A minibinder on the helical surface of FliT

The binder covered a largely helical surface of the flagellar protein FliT from Spongiibacter, where nonpolar side chains lay among charged and polar ones. It was a 64-residue minibinder that began with most of its contacts on its first and third helices.

Target sequence: MAVPADIGALRAAELLSPRQQQLRELLLMTEEIGSLAEQGEWNEALSRQRDRRLAMEAFFAQACSAEESELVAQVIQHILTIDDRVSTALANKRNTLSHKQLEHRRKAQNVGRYLSNC

Starting binder: MTKKEAIKKLKEIMDNPKHKELFKNPSKEKAKKHIKLIGKILIILATGEYDEEEIKELVDELLQ

This is the structural model for those sequences.
Amino acid sequence: MAVPADIGALRAAELLSPRQQQLRELLLMTEEIGSLAEQGEWNEALSRQRDRRLAMEAFFAQACSAEESELVAQVIQHILTIDDRVSTALANKRNTLSHKQLEHRRKAQNVGRYLSNC
Amino acid sequence: MTKKEAIKKLKEIMDNPKHKELFKNPSKEKAKKHIKLIGKILIILATGEYDEEEIKELVDELLQ
């Protein structure tokens, strides 16, 4: 079975080997995680990340063939691009939560009776 | 090496012309080893808890 030439062909293919179906699944899961993160659906993004981890373990447990290696590299580049965006967005959310926690403590100390401010 | 640092380093490695040429050239065993190491790093980063020194060692192995 012919190896798709690039990510676009992988997405559009009507017939894929089981190995190629695993690779397309990783691609699509990664895109879904990115979309969920951009929408602020972090609980669902984390749930899909756990599913993707299992799929990654299954895919990478089998040695990559020479014929698929260029396509796999392209999928890896796509994963890294999206994961960079998700990692940045998560770090910003974590910093925002830390700021809210510090503001809560500061306001509790200064006022002693409190405005709810999260 | 933090998760964000590891992701950026991997992107730089994957964008490097020498590494791109690796996947187009007949040295197929080097390409397979390279993909295997990257896959291992991606899985470790996805676990949520990981040893930063382990990531650094794997990244350093890629740069050999």

All structures and binding outcomes here were computed, and none was measured. Each round applied substitutions to the baseline, the best binder up to that point.

In the first round's variant, F23->S + K24->W + K28->R + A31->L, predicted binding was far weaker than in the baseline. Binder F23 and K24 in helix 2 had rested against target A73 and E70, and loop residue K28 against target A66, while A31 had no lasting contact. The variant could not be placed reliably on FliT. Losing the phenyl ring may have removed useful nonpolar contact, but its effect was not isolated.

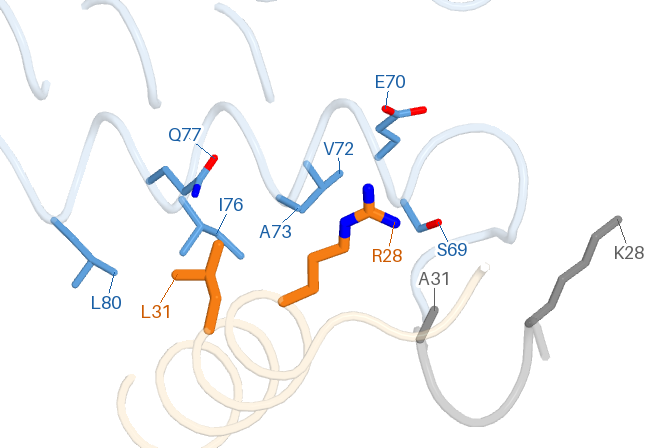
A31->L and K28->R overlaid on the baseline pose, with old side chains gray, new ones orange, and target residues including S69, E70 and A73 blue. Here and below, any dashes link polar atoms that lie close in one sampled model; the text goes by what most predictions agree on, which may be fewer bonds.

Under F23->L + K24->W + I35->T + I43->L, predicted affinity fell steeply, and no dependable complex emerged. Besides altering helix 2, this round changed two helix 3 residues: I35, which had met target C64, S69 and V72, and I43, which had met target M56, E57 and F60. Threonine, smaller and more polar than isoleucine, perhaps filled the first site poorly.

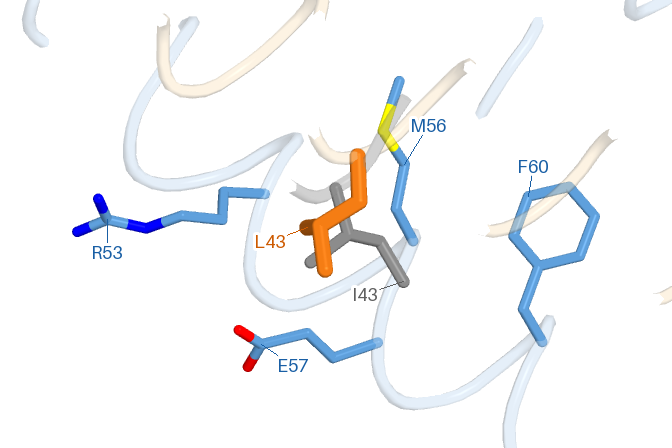
I43->L overlaid on the baseline pose beside target M56, E57 and F60.

The computed result for M14->V + D15->L + F23->I + G39->V was much weaker binding, with the binder's position uncertain. In helix 1, M14 had lain across target A73, I76 and Q77, and both its backbone and binder D15 had hydrogen-bonded to Q77. Valine lacks methionine's reach, and a leucine side chain cannot hydrogen-bond, so either could have hurt. So could added bulk at G39 in helix 3, which had just grazed target F60.

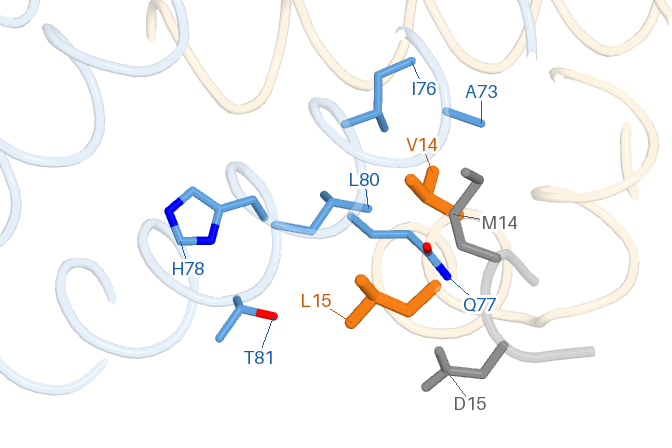
M14->V and D15->L overlaid on the baseline pose near target A73, I76 and Q77.

The fourth round introduced K8->Q + I35->L + I44->L, and predicted affinity improved. In helix 1, Q8 formed a hydrogen bond with target D84, which the lysine had only brushed. Binder L35 retained the contacts with target C64, S69 and V72, and position 44 stayed off the interface. The new bond or a better leucine fit may have helped. All three substitutions entered the baseline.

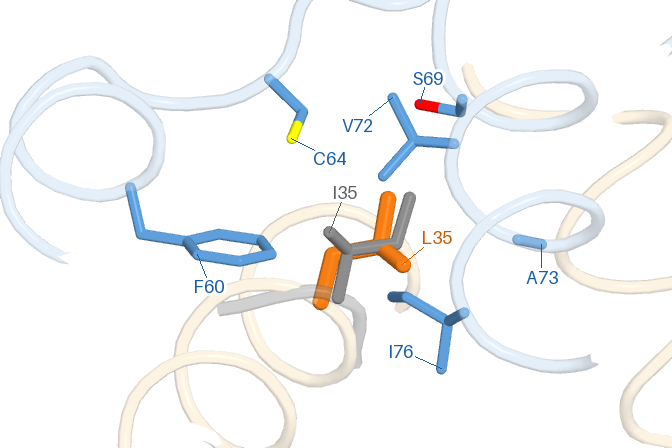
I35->L beside target C64, S69 and V72.

The modelled interaction of the L10->D + K11->Y + G39->Y + A46->S variant lost much of the baseline's strength and had no well-defined geometry. Binder L10 and K11 in helix 1 had both covered target L80, with K11 also forming a salt bridge to target D84. Aspartate would put a charge against that leucine, and tyrosine could not maintain the bridge. A ring at binder position 39 might also crowd target F60, whereas serine was a modest change beside target R53.

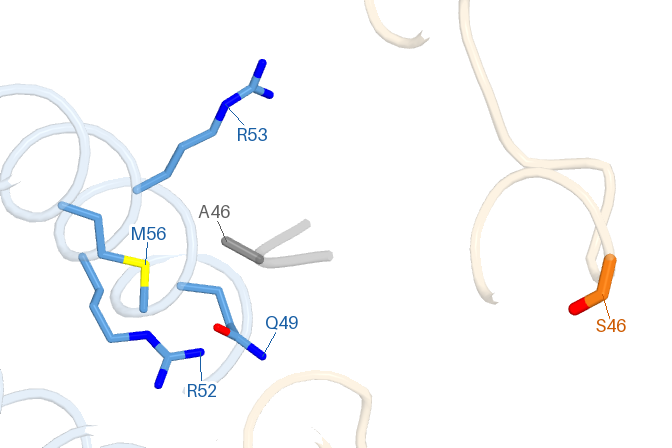
A46->S overlaid on the baseline pose near target R52, R53 and M56.

Were the binder to take on T2->S + K9->E + P26->G + H34->I, the expected result would be better binding. Only the loop residue P26 had touched the target steadily, at A66 and S69, and glycine gave that up. Elsewhere, binder K32 gained contact with target A63, while Q8 lost its bond to target D84 and I43 its contact with target F60. These contacts did not explain the gain. The four substitutions were carried forward.

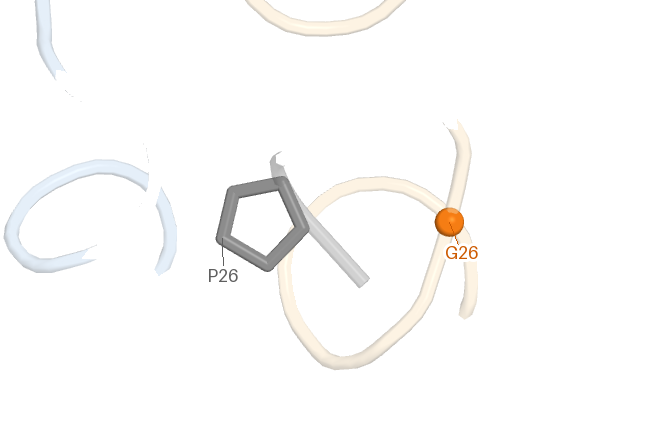
P26->G with the earlier binder overlaid on the new pose and no target residue near enough to show.

In the K11->F + G39->A + A46->N variant, the predicted hold on the target was far weaker than in the baseline. Each new side chain found a target partner: F11 touched T81, A39 met F60, and N46 hydrogen-bonded to R52 in place of the old contact with R53. However, the binder shifted, and its K4 and K11 lost their salt bridges to target D84, with K4 also losing a hydrogen bond to target T88. The new contacts apparently could not make up for these.

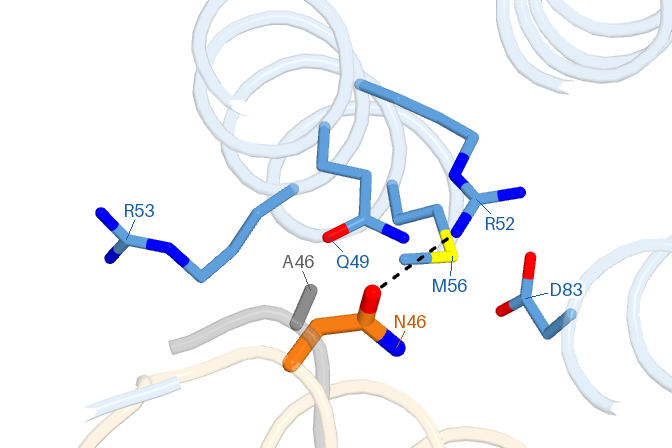
A46->N among target Q49, R52, R53 and M56.

With S27->K + K32->V + T47->K, computed affinity dropped sharply, and the binding mode was unresolved. Binder K32 in helix 3 had touched target A63, loop residue T47 had touched target R53, and S27 had no steady partner. Valine is shorter than lysine and less suited to a helix, which offered one possible cause.

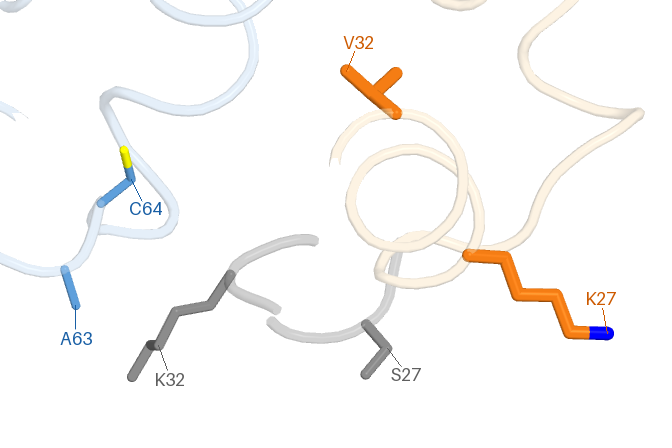
K32->V and S27->K overlaid on the baseline pose near target A63 and C64.

Calculation for I7->L + F23->W + K24->L gave far weaker binding and no trustworthy placement. In helix 1, I7 had lain against target D83 and D84, and leucine's different branching may have altered that fit. In helix 2, tryptophan may have been too large beside target A73, while leucine removed a positive charge next to target E70.

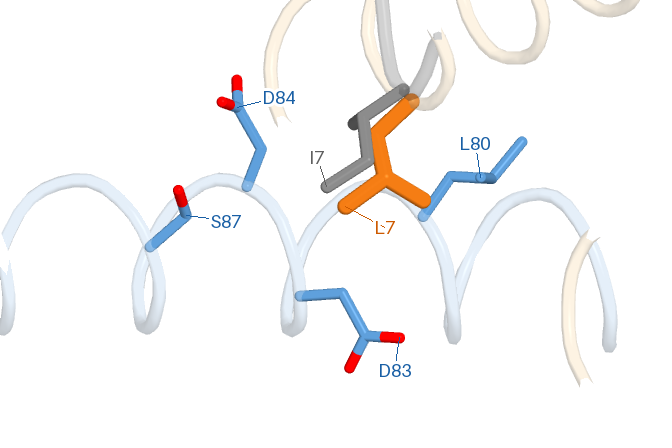
I7->L overlaid on the baseline pose beside target L80, D83 and D84.

The tenth round introduced K11->L + K32->F + L42->E, and predicted affinity worsened greatly. Binder L42 in helix 3 had nestled against target M56 and I76, a nonpolar setting where burying a carboxylate would probably be costly. Leucine at position 11 also removed the charge that paired with target D84. Without a credible complex, neither effect could be confirmed.

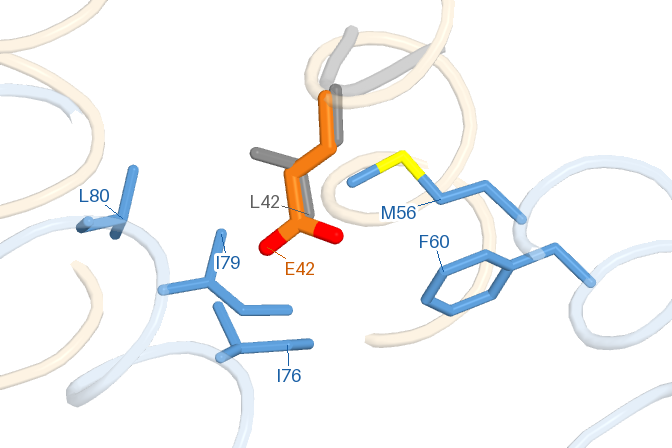
L42->E overlaid on the baseline pose among target M56, I76 and I79.

The interaction modelled for D15->L + F23->I + G39->N + L42->F lost a great deal of strength against the baseline, and its geometry was unclear. The binder gave up the aspartate that bonded to target Q77 and the ring that covered target A73. Larger side chains at binder positions 39 and 42 may also have held helix 3 away from target F60 and I76.

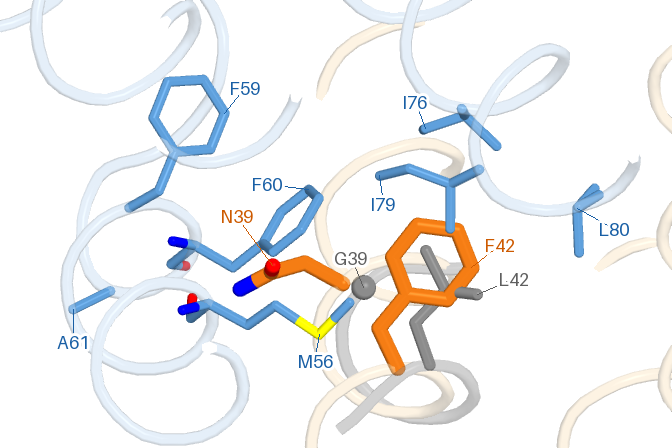
L42->F and G39->N overlaid on the baseline pose near target M56, F60 and I76.

Were the binder to adopt I7->V + K32->R + G39->P, the predicted result would be a large loss of binding. No reliable arrangement was found. Proline lacks the backbone amide hydrogen that a helix uses and may have distorted helix 3 near target F60, while valine offered less surface to target D83 and D84.

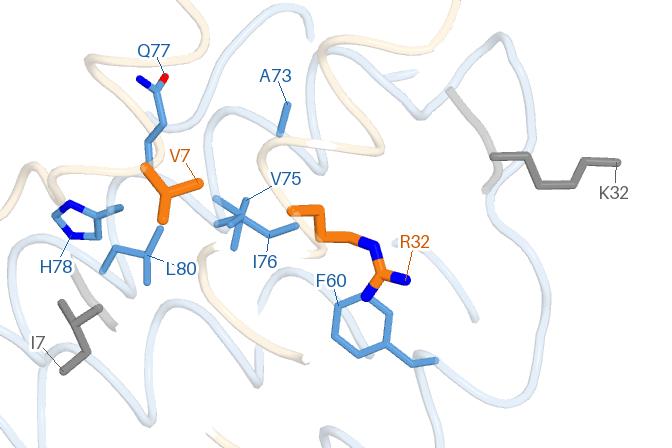
I7->V and K32->R overlaid on the baseline pose, with target F60, I76 and L80.

In the H19->N + E21->A + A46->S + T47->K variant, predicted binding was stronger than in the baseline, and all four substitutions were kept. Binder positions 19 and 21 in helix 2 had no steady target contact before or after. At the end of helix 3, S46 and K47 met target R53 as their predecessors had, and binder L42 lost contact with target M56. The contacts left the improvement unexplained. Both A46->S and T47->K had appeared in rejected variants, which suggested that their companions there were the likelier trouble.

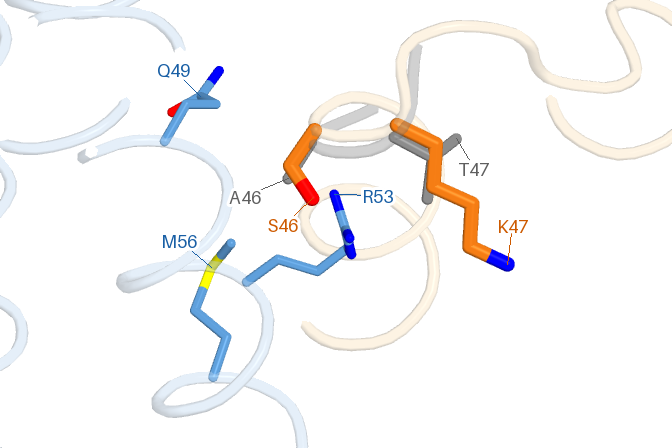
A46->S and T47->K beside target Q49, R53 and M56.

Under K4->E + L42->I + K47->V, predicted affinity went down. Binder I42 exchanged target I76 for M56, I79 and L80, and V47 stayed against target R53. In helix 1, E4 hydrogen-bonded to target S87, but the lysine's salt bridge to D84 and hydrogen bond to T88 were gone. Reversing a charge beside this acidic patch plausibly outweighed any benefit from the new packing.

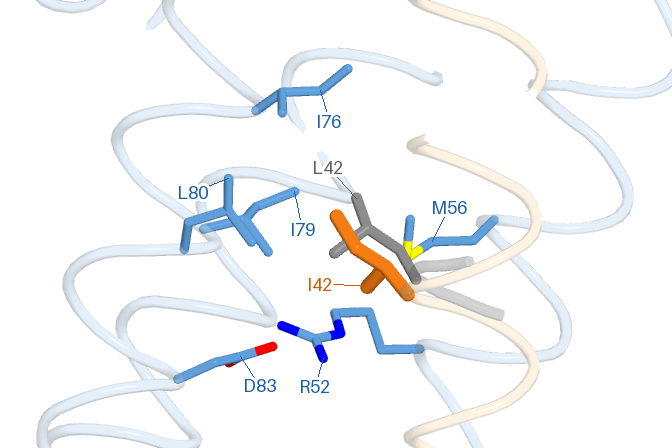
L42->I among target M56, I76, I79 and L80.

Computation for I7->T + K11->H + F23->Y + G26->V returned much weaker binding, with no settled orientation. Histidine, shorter than lysine and mostly neutral, was unlikely to preserve the salt bridge to target D84. Threonine trimmed the nonpolar surface of helix 1, and tyrosine added a hydroxyl to the ring that had met target A73.

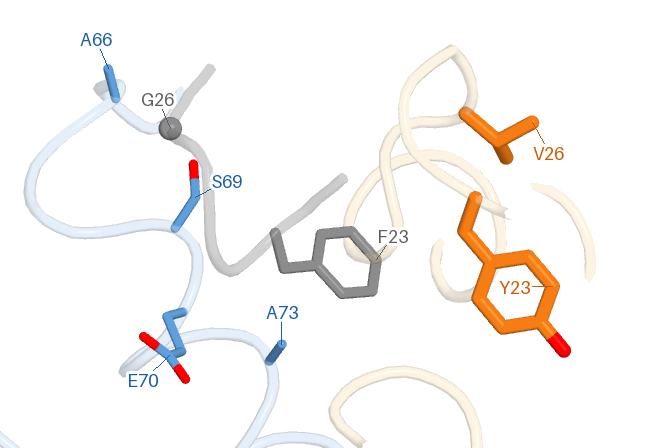
F23->Y and G26->V overlaid on the baseline pose near target A66, S69 and A73.

The sixteenth round introduced I7->R + L10->V + K24->D + I43->D, and expected affinity worsened severely, leaving no convincing complex. Binder K24 had adjoined target E70, and I43 had adjoined target M56 and E57, so each aspartate may have been repelled by a glutamate. Valine may also have fallen short of target L80.

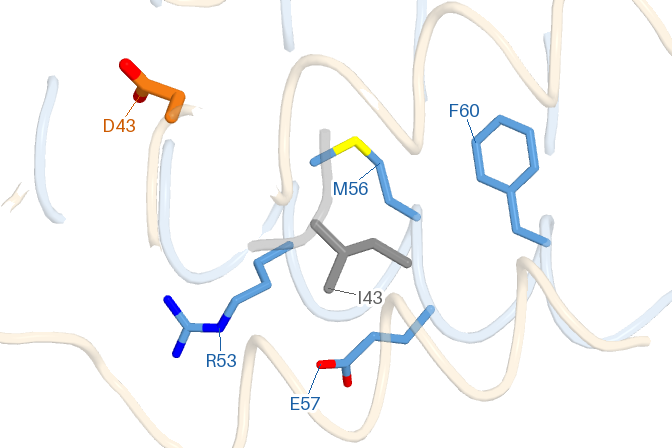
I43->D overlaid on the baseline pose beside target R53, M56 and E57.

The computed interaction of the M14->Q + D15->Y + L35->Q + S46->Y variant fell far below the baseline in strength, and its structure remained doubtful. Glutamines replaced the nonpolar side chains that had covered target V72, A73 and I76, probably making burial less favorable. The tyrosines brought bulk near target Q77 and R53, where shorter residues had served.

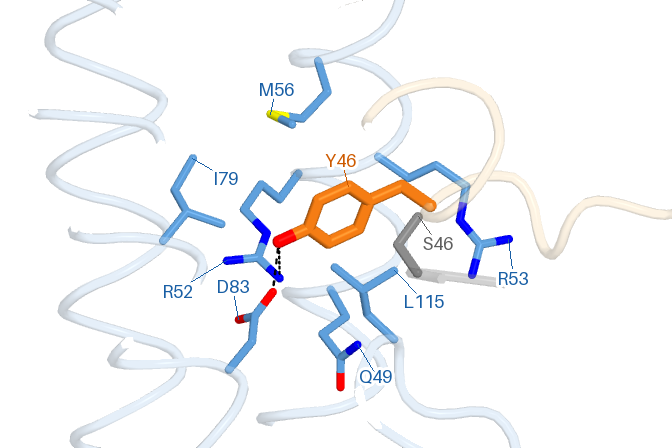
S46->Y overlaid on the baseline pose among target R52, R53 and M56.

The best design was the one from round thirteen, predicted to bind far better than the starting binder. It carried T2->S + K8->Q + K9->E + H19->N + E21->A + P26->G + H34->I + I35->L + I44->L + A46->S + T47->K.

Final binder: MSKKEAIQELKEIMDNPKNKALFKNGSKEKAKKILKLIGKILILLSKGEYDEEEIKELVDELLQ

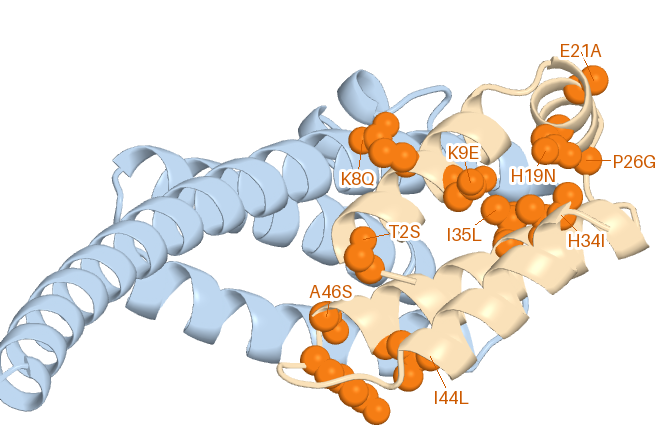
The whole final complex, with the target pale blue, the binder pale orange, and side chains changed from the start as orange spheres.

The predictions favored a binder that covered the target's nonpolar stretch with hydrophobic side chains: L10 on target L80, M14 on A73 and I76, F23 on A73, L35 on V72, I38 and L42 on I76, and I43 on M56. Around this core they favored lysines at binder positions 4 and 11 for target D84, with I7 packed alongside, a hydrogen-bonding residue at 15 for target Q77, and lysine at 24 beside target E70. Target R53 accepted a small residue at binder position 46 and lysine at 47.

They disfavored variants that put polar or charged groups in the core, placed acids near target E57, E70 or D84, or replaced binder F23 or G39, although no substitution was tested alone. The predicted gains came from rounds that kept the core hydrophobic and the salt bridges intact, and that mostly changed residues at the rim or away from the interface.